# Side-chain substitutions in a nanobody against a Bradyrhizobium LexA family protein

The site on this LexA family protein from Bradyrhizobium posed a mixed chemical problem. Helical segments placed methionine and aromatic side chains beside histidine and arginine, while nearby loops offered further nonpolar surface. A binder had to cover the greasy parts without stranding polar groups away from water.

Target sequence, possibly a single domain of the protein: MSQKSGARFTEKQGHYLAFIYTYSHMFGRPPAEADMRRHFGVSPPSVHQMIVTLERNGLIRRRADTPRSIEILVRPENLPILSWLGIKPSKSL

Starting nanobody (VHH, 116 residues): EVQLVESGGGLVQAGGSLRLFCAASGFTVSDSPIAWLRQAPGKRREWVALIFVTGGTAYADSVKDRFTISRDNAKNTVSLQMNSLKPEDTAIYFCARVLTLYKFLWGQGTQVTVSS

This is the structural model for those sequences.
């Protein structure tokens, strides 16, 4: 059974995936929903709905009752998350 | 007590090199992202380089391929090797522990002056 690791995602979904990827590498653990709320400046229901959508679409995996359990199932090709810092990741990520 | 102490700054000719050091105490440098930032007179503090907990690195476009951030876990230090220095690299350089994306602990900074 093949994983849909190459599944398409919307531009907004891609920004969430890039944030989750970069945050996880920066801090060595996945972000909480609160971290995403603060970064994207959106309501708690909006973040939660996005997380549910990403999970339903096979783009992430998580344990529902465990904070900071998100695992990326795809690799975002660009990391726009670091643009707010003016820094681009090195290729050795 | 948690501290970061920068050293290695000074006056250097354009085209020259300097190595900055950041000594951490009160925490382990591999447990947090560590960044170098700089502030030139009259300018906002800007990110220069970042080393991730996982060991990955990121650089500002203006310093990419000239600066290298590295971490020495045995000495509990982070360093910034700066090559091919330009007058526009003149600034106070700060080492920072990244506590959250919006909260930092910094040292007092070290002055780097690049003369033409």
């Amino acid at each position: 059974m093949s994983q849909k690791s190459g599944a398409r995602f919307t531009e907004k979904q891609g920004h969430y995936l890039a944030f989750i990827y970069t945050y996880s590498h920066m801090f060595g653990r996945p972000p909480a929903e609160a971290d995403m709320r603060r970064h994207f400046g959106v309501s708690p229901p909006s973040v939660h709905q996005m997380i549910v959508t990403l999970e339903r679409n096979g783009l992430i995996r998580r344990r529902a009752d465990t904070p900071r359990s998100i695992e990326i199932l795809v690799r975002p090709e660009n990391l726009p998350i670091l643009s707010w810092l003016g820094i681009k990741p090195s290729k050795s990520l | 007590e948690v501290q970061l102490v920068e050293s290695g700054g000074g006056l250097v000719q354009a085209g020259g090199s300097l190595r900055l050091f950041c000594a951490a105490s009160g925490f382990t440098v591999s447990d947090s992202p560590i960044a170098w930032l700089r502030q030139a007179p009259g300018k906002r503090r800007e990110w220069v380089a970042l080393i991730f907990v996982t060991g990955g690195t990121a650089y500002a476009d203006s310093v990419k391929d000239r600066f290298t951030i590295s971490r020495d876990n045995a000495k509990n230090t982070v360093s910034l090797q700066m090559n091919s220095l330009k007058p526009e690299d003149t600034a106070i350089y700060f080492c920072a522990r990244v506590l959250t994306l919006y909260k930092f602990l910094w040292g007092q900074g070290t002055q780097v002056t690049v003369s033409s």

Residues were numbered sequentially along each chain, not by an antibody scheme. All structures were computed, and the effects on binding are estimates that have not been tested by experiment. Each round altered the parent, meaning the best design up to that point, and all substitutions were in the binder.

## CDR2 and its surroundings

In round 1, the predicted affinity after p.Val53Thr was severely compromised. Val53, in CDR2, had rested against target Met26, Phe27 and Gly28, with a main-chain hydrogen bond to Met26. The variant could not be placed reliably on the target. Threonine has nearly the shape of valine but trades a methyl for a hydroxyl, which may have been costly to bury here.

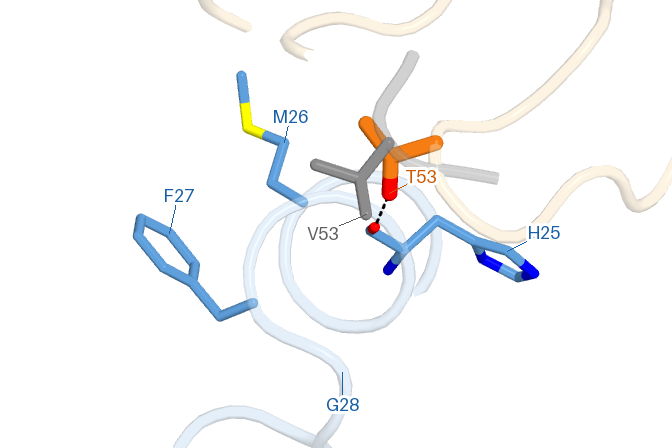
Binder p.Val53Thr beside target His25, Met26, Phe27 and Gly28, with the old side chain gray, the new one orange and target residues blue. These views use one predicted model apiece and draw its polar contacts as dashes; the text counts only contacts that most of the models share.

In round 2, the modelled interface after p.Phe52Tyr and p.Thr54Asn was plausibly far less stable. Phe52 had lain against target His25 and Met26, while Thr54 touched His25 and hydrogen-bonded to its backbone. No dependable binding geometry emerged, and the round could not separate the added ring hydroxyl from the replacement of threonine by an amide.

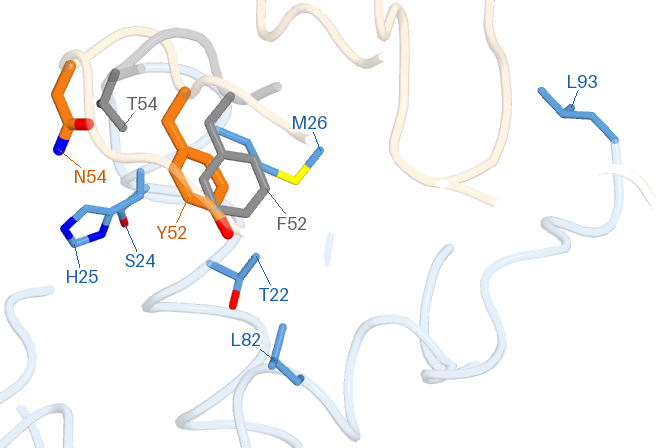
Binder p.Phe52Tyr and p.Thr54Asn near target Thr22, Ser24, His25 and Met26.

In round 3, the binder carrying p.Ala58Pro and p.Tyr59Arg showed a predicted gain in affinity over the parent. Ala58, in CDR2, had only grazed target Ile87, whereas Pro58 met target Leu82. Neither tyrosine nor arginine at 59 made a persistent contact. The binder repositioned, and Val53 gained a main-chain hydrogen bond with target His25. Proline may have helped by stiffening the backbone, although its effect was not isolated. Both substitutions were carried forward.

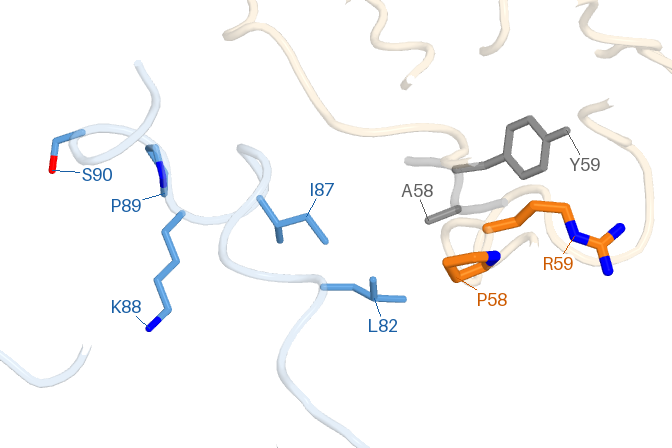
Binder p.Ala58Pro and p.Tyr59Arg with target Leu82, Ile87, Lys88 and Pro89.

In round 4, judged against the new parent, p.Pro33Val with p.Val98Ile conferred greatly diminished binding in the model. Pro33 of CDR1 had contacted target Met26 and Phe27, and Val98 of CDR3 had contacted Phe27. The variant's placement was too uncertain to assign contacts. Both replacements were nonpolar, suggesting that shape or loop conformation mattered beyond hydrophobicity.

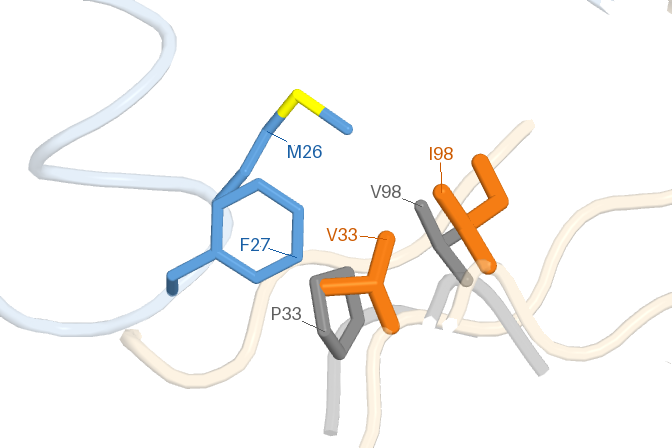
Binder p.Pro33Val and p.Val98Ile beside target Met26 and Phe27.

Round 5 introduced p.Phe52Ser and p.Thr54Ser, and the computed outcome for binding was a steep decline. No trustworthy complex was obtained. The pair removed the ring that had covered target His25 and Met26, along with the methyl of Thr54, a residue that had hydrogen-bonded to both the backbone and side chain of His25. Keeping a hydroxyl at 54 was apparently not enough in this combination.

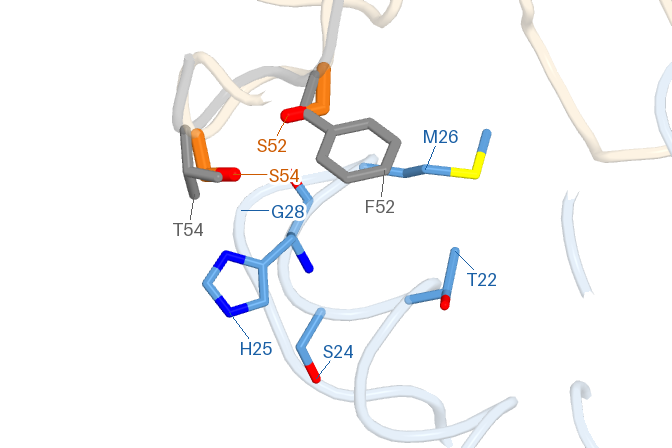
Binder p.Phe52Ser and p.Thr54Ser, overlaid on the parent's pose, near target Thr22, His25 and Met26.

In round 6, the predicted affinity for p.Gly56Met was improved. Gly56, in CDR2, had made no lasting contact, whereas methionine reached target His25 and Leu93 as the binder adjusted its position. Its flexible, nonpolar side chain probably covered surface that glycine had left open. Met56 entered the parent.

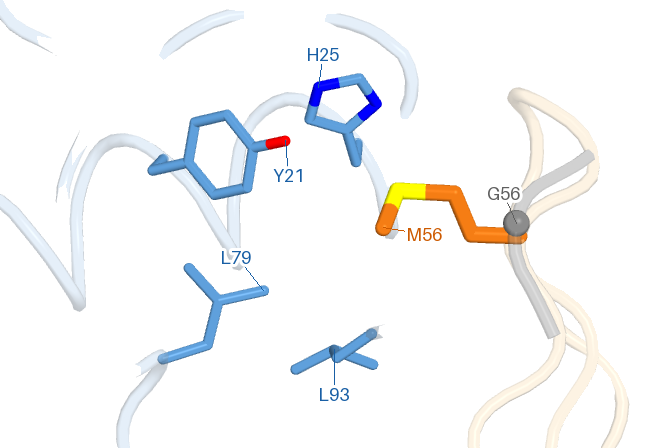
Binder p.Gly56Met among target Tyr21, His25, Leu79 and Leu93.

In round 7, p.Val53Thr was applied to this updated parent, and the modelled interface was plausibly much less stable. Thr53 retained the main-chain bond with target Met26, formed another hydrogen bond to that backbone and still touched Phe27. However, it lost the main-chain bond with His25 and the close packing with Met26 and Gly28. The binder moved, and its Tyr102 lost a bond to the backbone of target His39. The new polar contact apparently did not repay the loss of valine's fit.

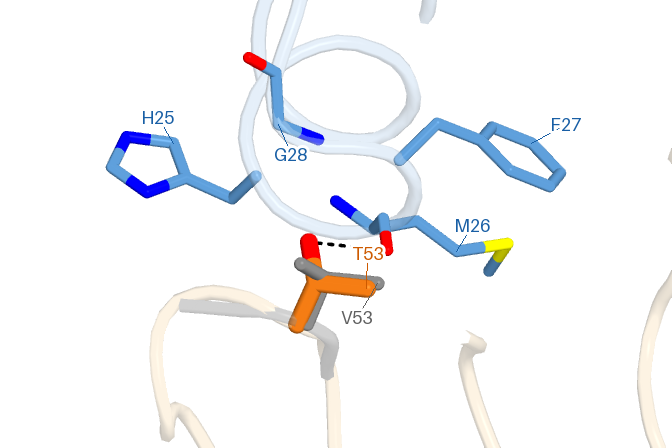
Binder p.Val53Thr with target His25, Met26, Phe27 and Gly28.

In round 8, the binder carrying p.Leu50Met and p.Phe52Tyr showed a computed gain in affinity relative to the parent. Leu50, in CDR2, had touched target Met26, and the longer methionine also reached target Trp84. Tyr52 preserved the contacts of phenylalanine with target Thr22, His25 and Met26. The gain came despite a repositioning in which binder Tyr102 lacked the parent's bond to the target His39 backbone. Neither substitution could be credited alone, but tyrosine was tolerated here, casting suspicion on Asn54 in round 2. Both were retained.

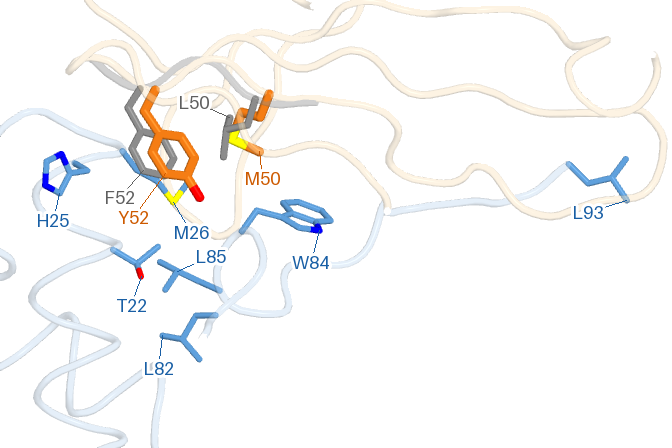
Binder p.Leu50Met and p.Phe52Tyr near target Thr22, His25, Met26 and Trp84.

## CDR3 and position 52

In round 9, judged against the parent, p.Tyr52Thr with p.Leu101Phe conferred sharply diminished predicted binding. Thr52 stayed against target His25 and Met26 and bonded to the His25 backbone, but no longer reached Thr22. In CDR3, Leu101 had nestled among target Phe19, Tyr23, Met26, Phe27, Leu85 and Ile87. Phenylalanine exchanged Leu85 and Ile87 for target His39, to which binder Tyr102 also gained a hydrogen bond. Lost nonpolar coverage at either position may have outweighed the new bonds.

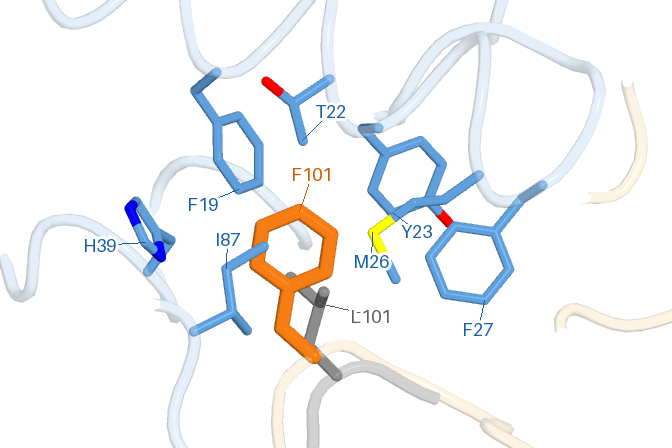
Binder p.Leu101Phe among target Phe19, Tyr23, Met26, Phe27, His39 and Ile87.

Round 10 combined p.Tyr52Gly with p.Leu99Phe, and the modelled outcome for binding was a large decline. Gly52 lost target Thr22 and only skimmed His25 and Met26, while CDR3 position 99 remained marginal to target Phe27 with either residue. Binder Pro58 gained contact with target Met26, but Leu101 lost both Tyr23 and Met26. Removal of the ring at 52 was the likelier cause, though this was not isolated.

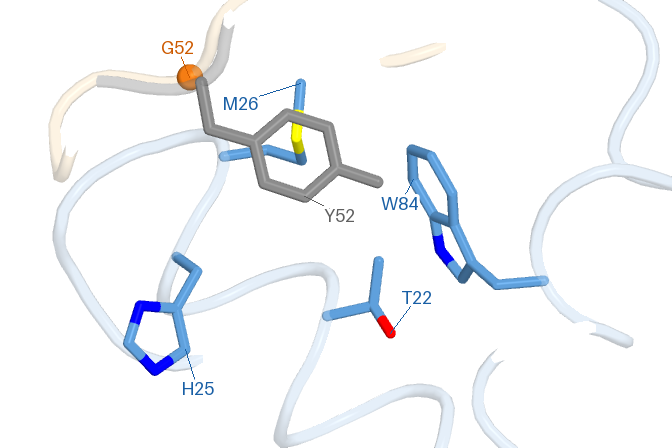
Binder p.Tyr52Gly near target Thr22, His25, Met26 and Trp84.

In round 11, the predicted affinity for p.Thr100Phe was compromised. Like threonine, the ring at this CDR3 position scarcely met target Phe27. The binder reoriented, so that Tyr102 gained contact with target Trp84 and His39, including a hydrogen bond to the latter, while framework Leu37 lost target Pro89. The extra bulk seemed to disturb the arrangement without adding useful contact of its own.

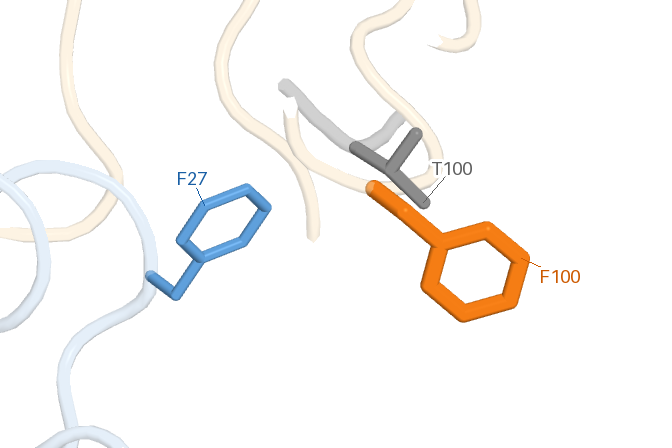
Binder p.Thr100Phe beside target Phe27.

In round 12, the computed interface after p.Leu99Val was plausibly more stable. Both leucine and valine made only glancing contact with target Phe27, so the contacts did not explain the gain. An effect on CDR3 conformation was possible. Val99 was carried forward.

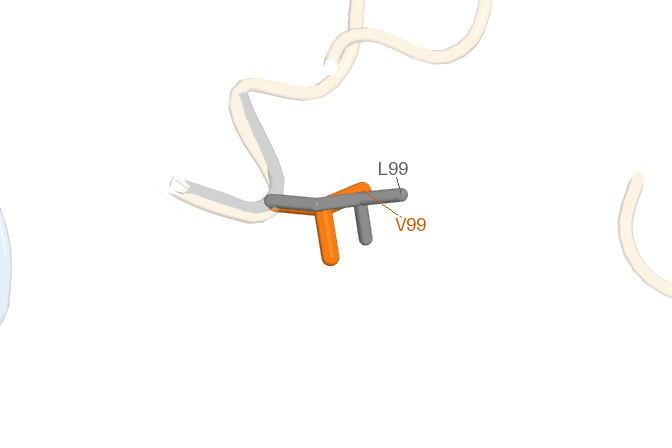
Binder p.Leu99Val, with no target residue near enough to be drawn.

In round 13, the binder carrying p.Leu101Arg and p.Tyr102Phe showed a large predicted loss of affinity compared with the parent. Arg101 gave up all of leucine's partners and lay against target His39 and Trp84 instead, whereas Phe102 kept tyrosine's contact with target Arg38. As the binder moved, framework Leu37 lost target Pro89, and framework Trp47 lost target Trp84 and its bond to the Ile87 backbone. A charge was probably ill suited to leucine's nonpolar pocket, although the missing hydroxyl at 102 could have contributed.

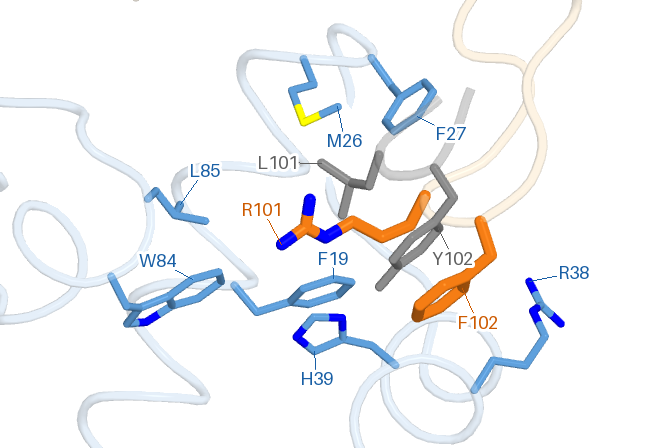
Binder p.Leu101Arg and p.Tyr102Phe with target Phe19, Met26, Phe27, Arg38, His39 and Trp84.

## The CDR2 contact with target His25

In round 14, judged against the parent, p.Thr54Ala conferred greatly diminished binding in the prediction. Ala54 still touched target His25 and kept the bond between the two main chains, but lost threonine's additional hydrogen bonds to the backbone and side chain of His25. This single substitution pointed to the threonine side chain, most likely its hydroxyl, as an anchor.

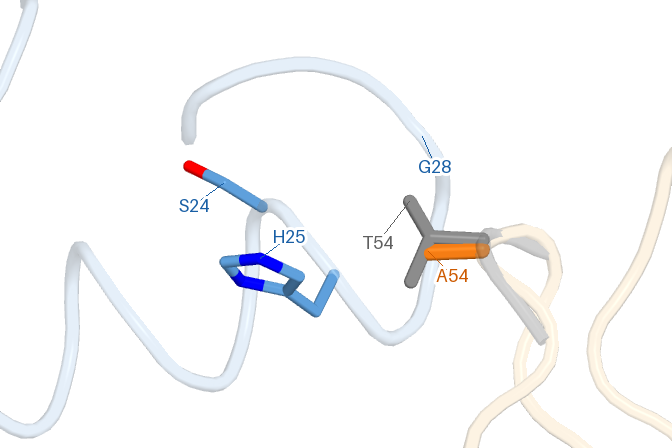
Binder p.Thr54Ala near target Ser24, His25 and Gly28.

Round 15 introduced p.Tyr52Arg, and the computed outcome for binding was a pronounced decline. Tyrosine had covered target Thr22, His25 and Met26, whereas the arginine variant could not be positioned with confidence. A flexible, charged side chain was presumably a poor replacement for a ring, consistent with the results of the other nonaromatic variants at 52.

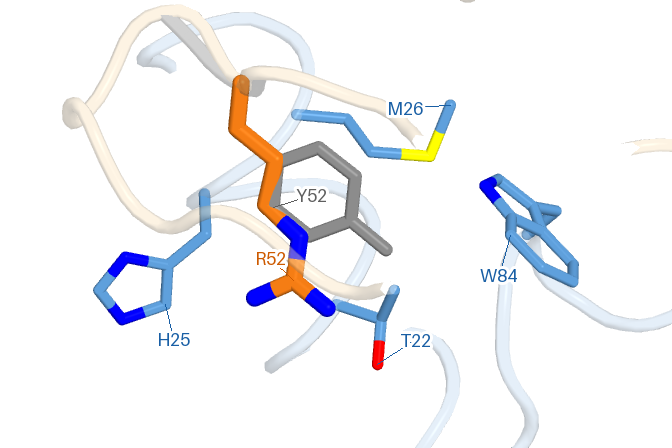
Binder p.Tyr52Arg, overlaid on the parent's pose, near target Thr22, His25, Met26 and Trp84.

In round 16, the predicted affinity for p.Val53Thr with p.Thr54Ile was severely compromised. The original pair had formed the hydrogen bonds with target His25 and Met26, and the variant yielded no credible bound arrangement. It added a hydroxyl at 53 and removed one at 54, and earlier rounds suggested that either change could have been damaging.

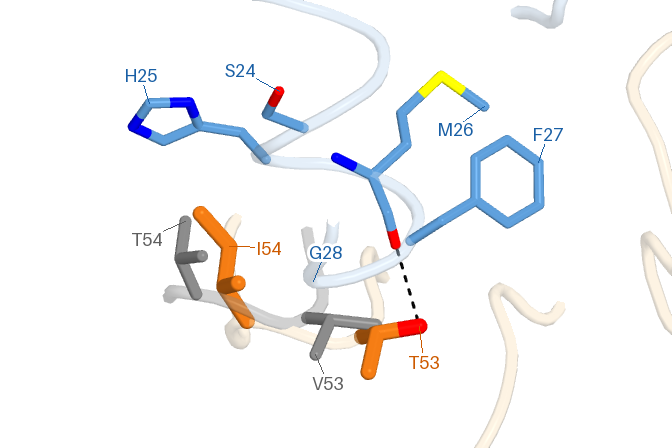
Binder p.Val53Thr and p.Thr54Ile beside target Ser24, His25, Met26, Phe27 and Gly28.

## The resulting interface

The best design overall came from round 12 and carried p.Leu50Met, p.Phe52Tyr, p.Gly56Met, p.Ala58Pro, p.Tyr59Arg and p.Leu99Val. It was predicted to bind far better than the starting nanobody, with a confidently modelled interface.

Final sequence: EVQLVESGGGLVQAGGSLRLFCAASGFTVSDSPIAWLRQAPGKRREWVAMIYVTGMTPRADSVKDRFTISRDNAKNTVSLQMNSLKPEDTAIYFCARVVTLYKFLWGQGTQVTVSS

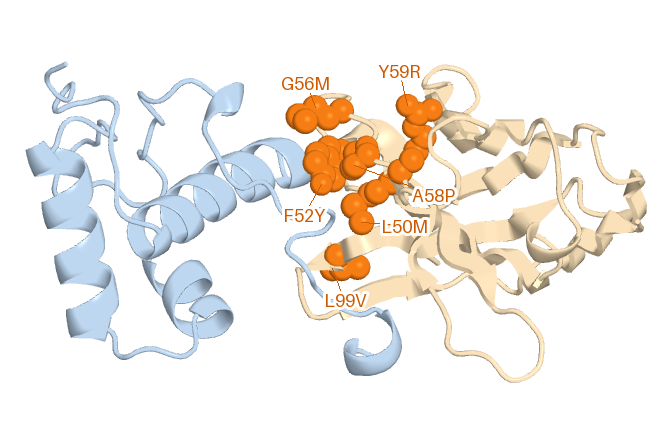
The whole final complex, with the target pale blue, the binder pale orange and side chains that differ from the start as orange spheres.

The predictions favored a close fit around target His25, Met26 and Phe27. In CDR2, this meant an aromatic ring at 52, nonpolar valine at 53 and hydrogen-bonding threonine at 54, with the main chain paired to target His25 and Met26. Flexible methionines at 50 and 56 extended the coverage, the former to target Trp84. Binder Pro33 and Val98 flanked target Phe27, Leu101 filled the adjacent nonpolar pocket, and Tyr102 met target Arg38. Framework Leu37, Trp47 and Trp106 engaged the target's C-terminal segment. Pro58 with Arg59, and Val99, were favored without lasting contacts of their own in the final model.

The models argued against threonine at 53, loss of threonine at 54, a nonaromatic residue at 52 and a bulky ring at 100. Paired substitutions also cautioned, less conclusively, against a ring or charge at 101 and against altering 33 and 98. Throughout, the predictions favored preserving nonpolar fit and the bonds to target His25 over gaining hydrogen bonds elsewhere.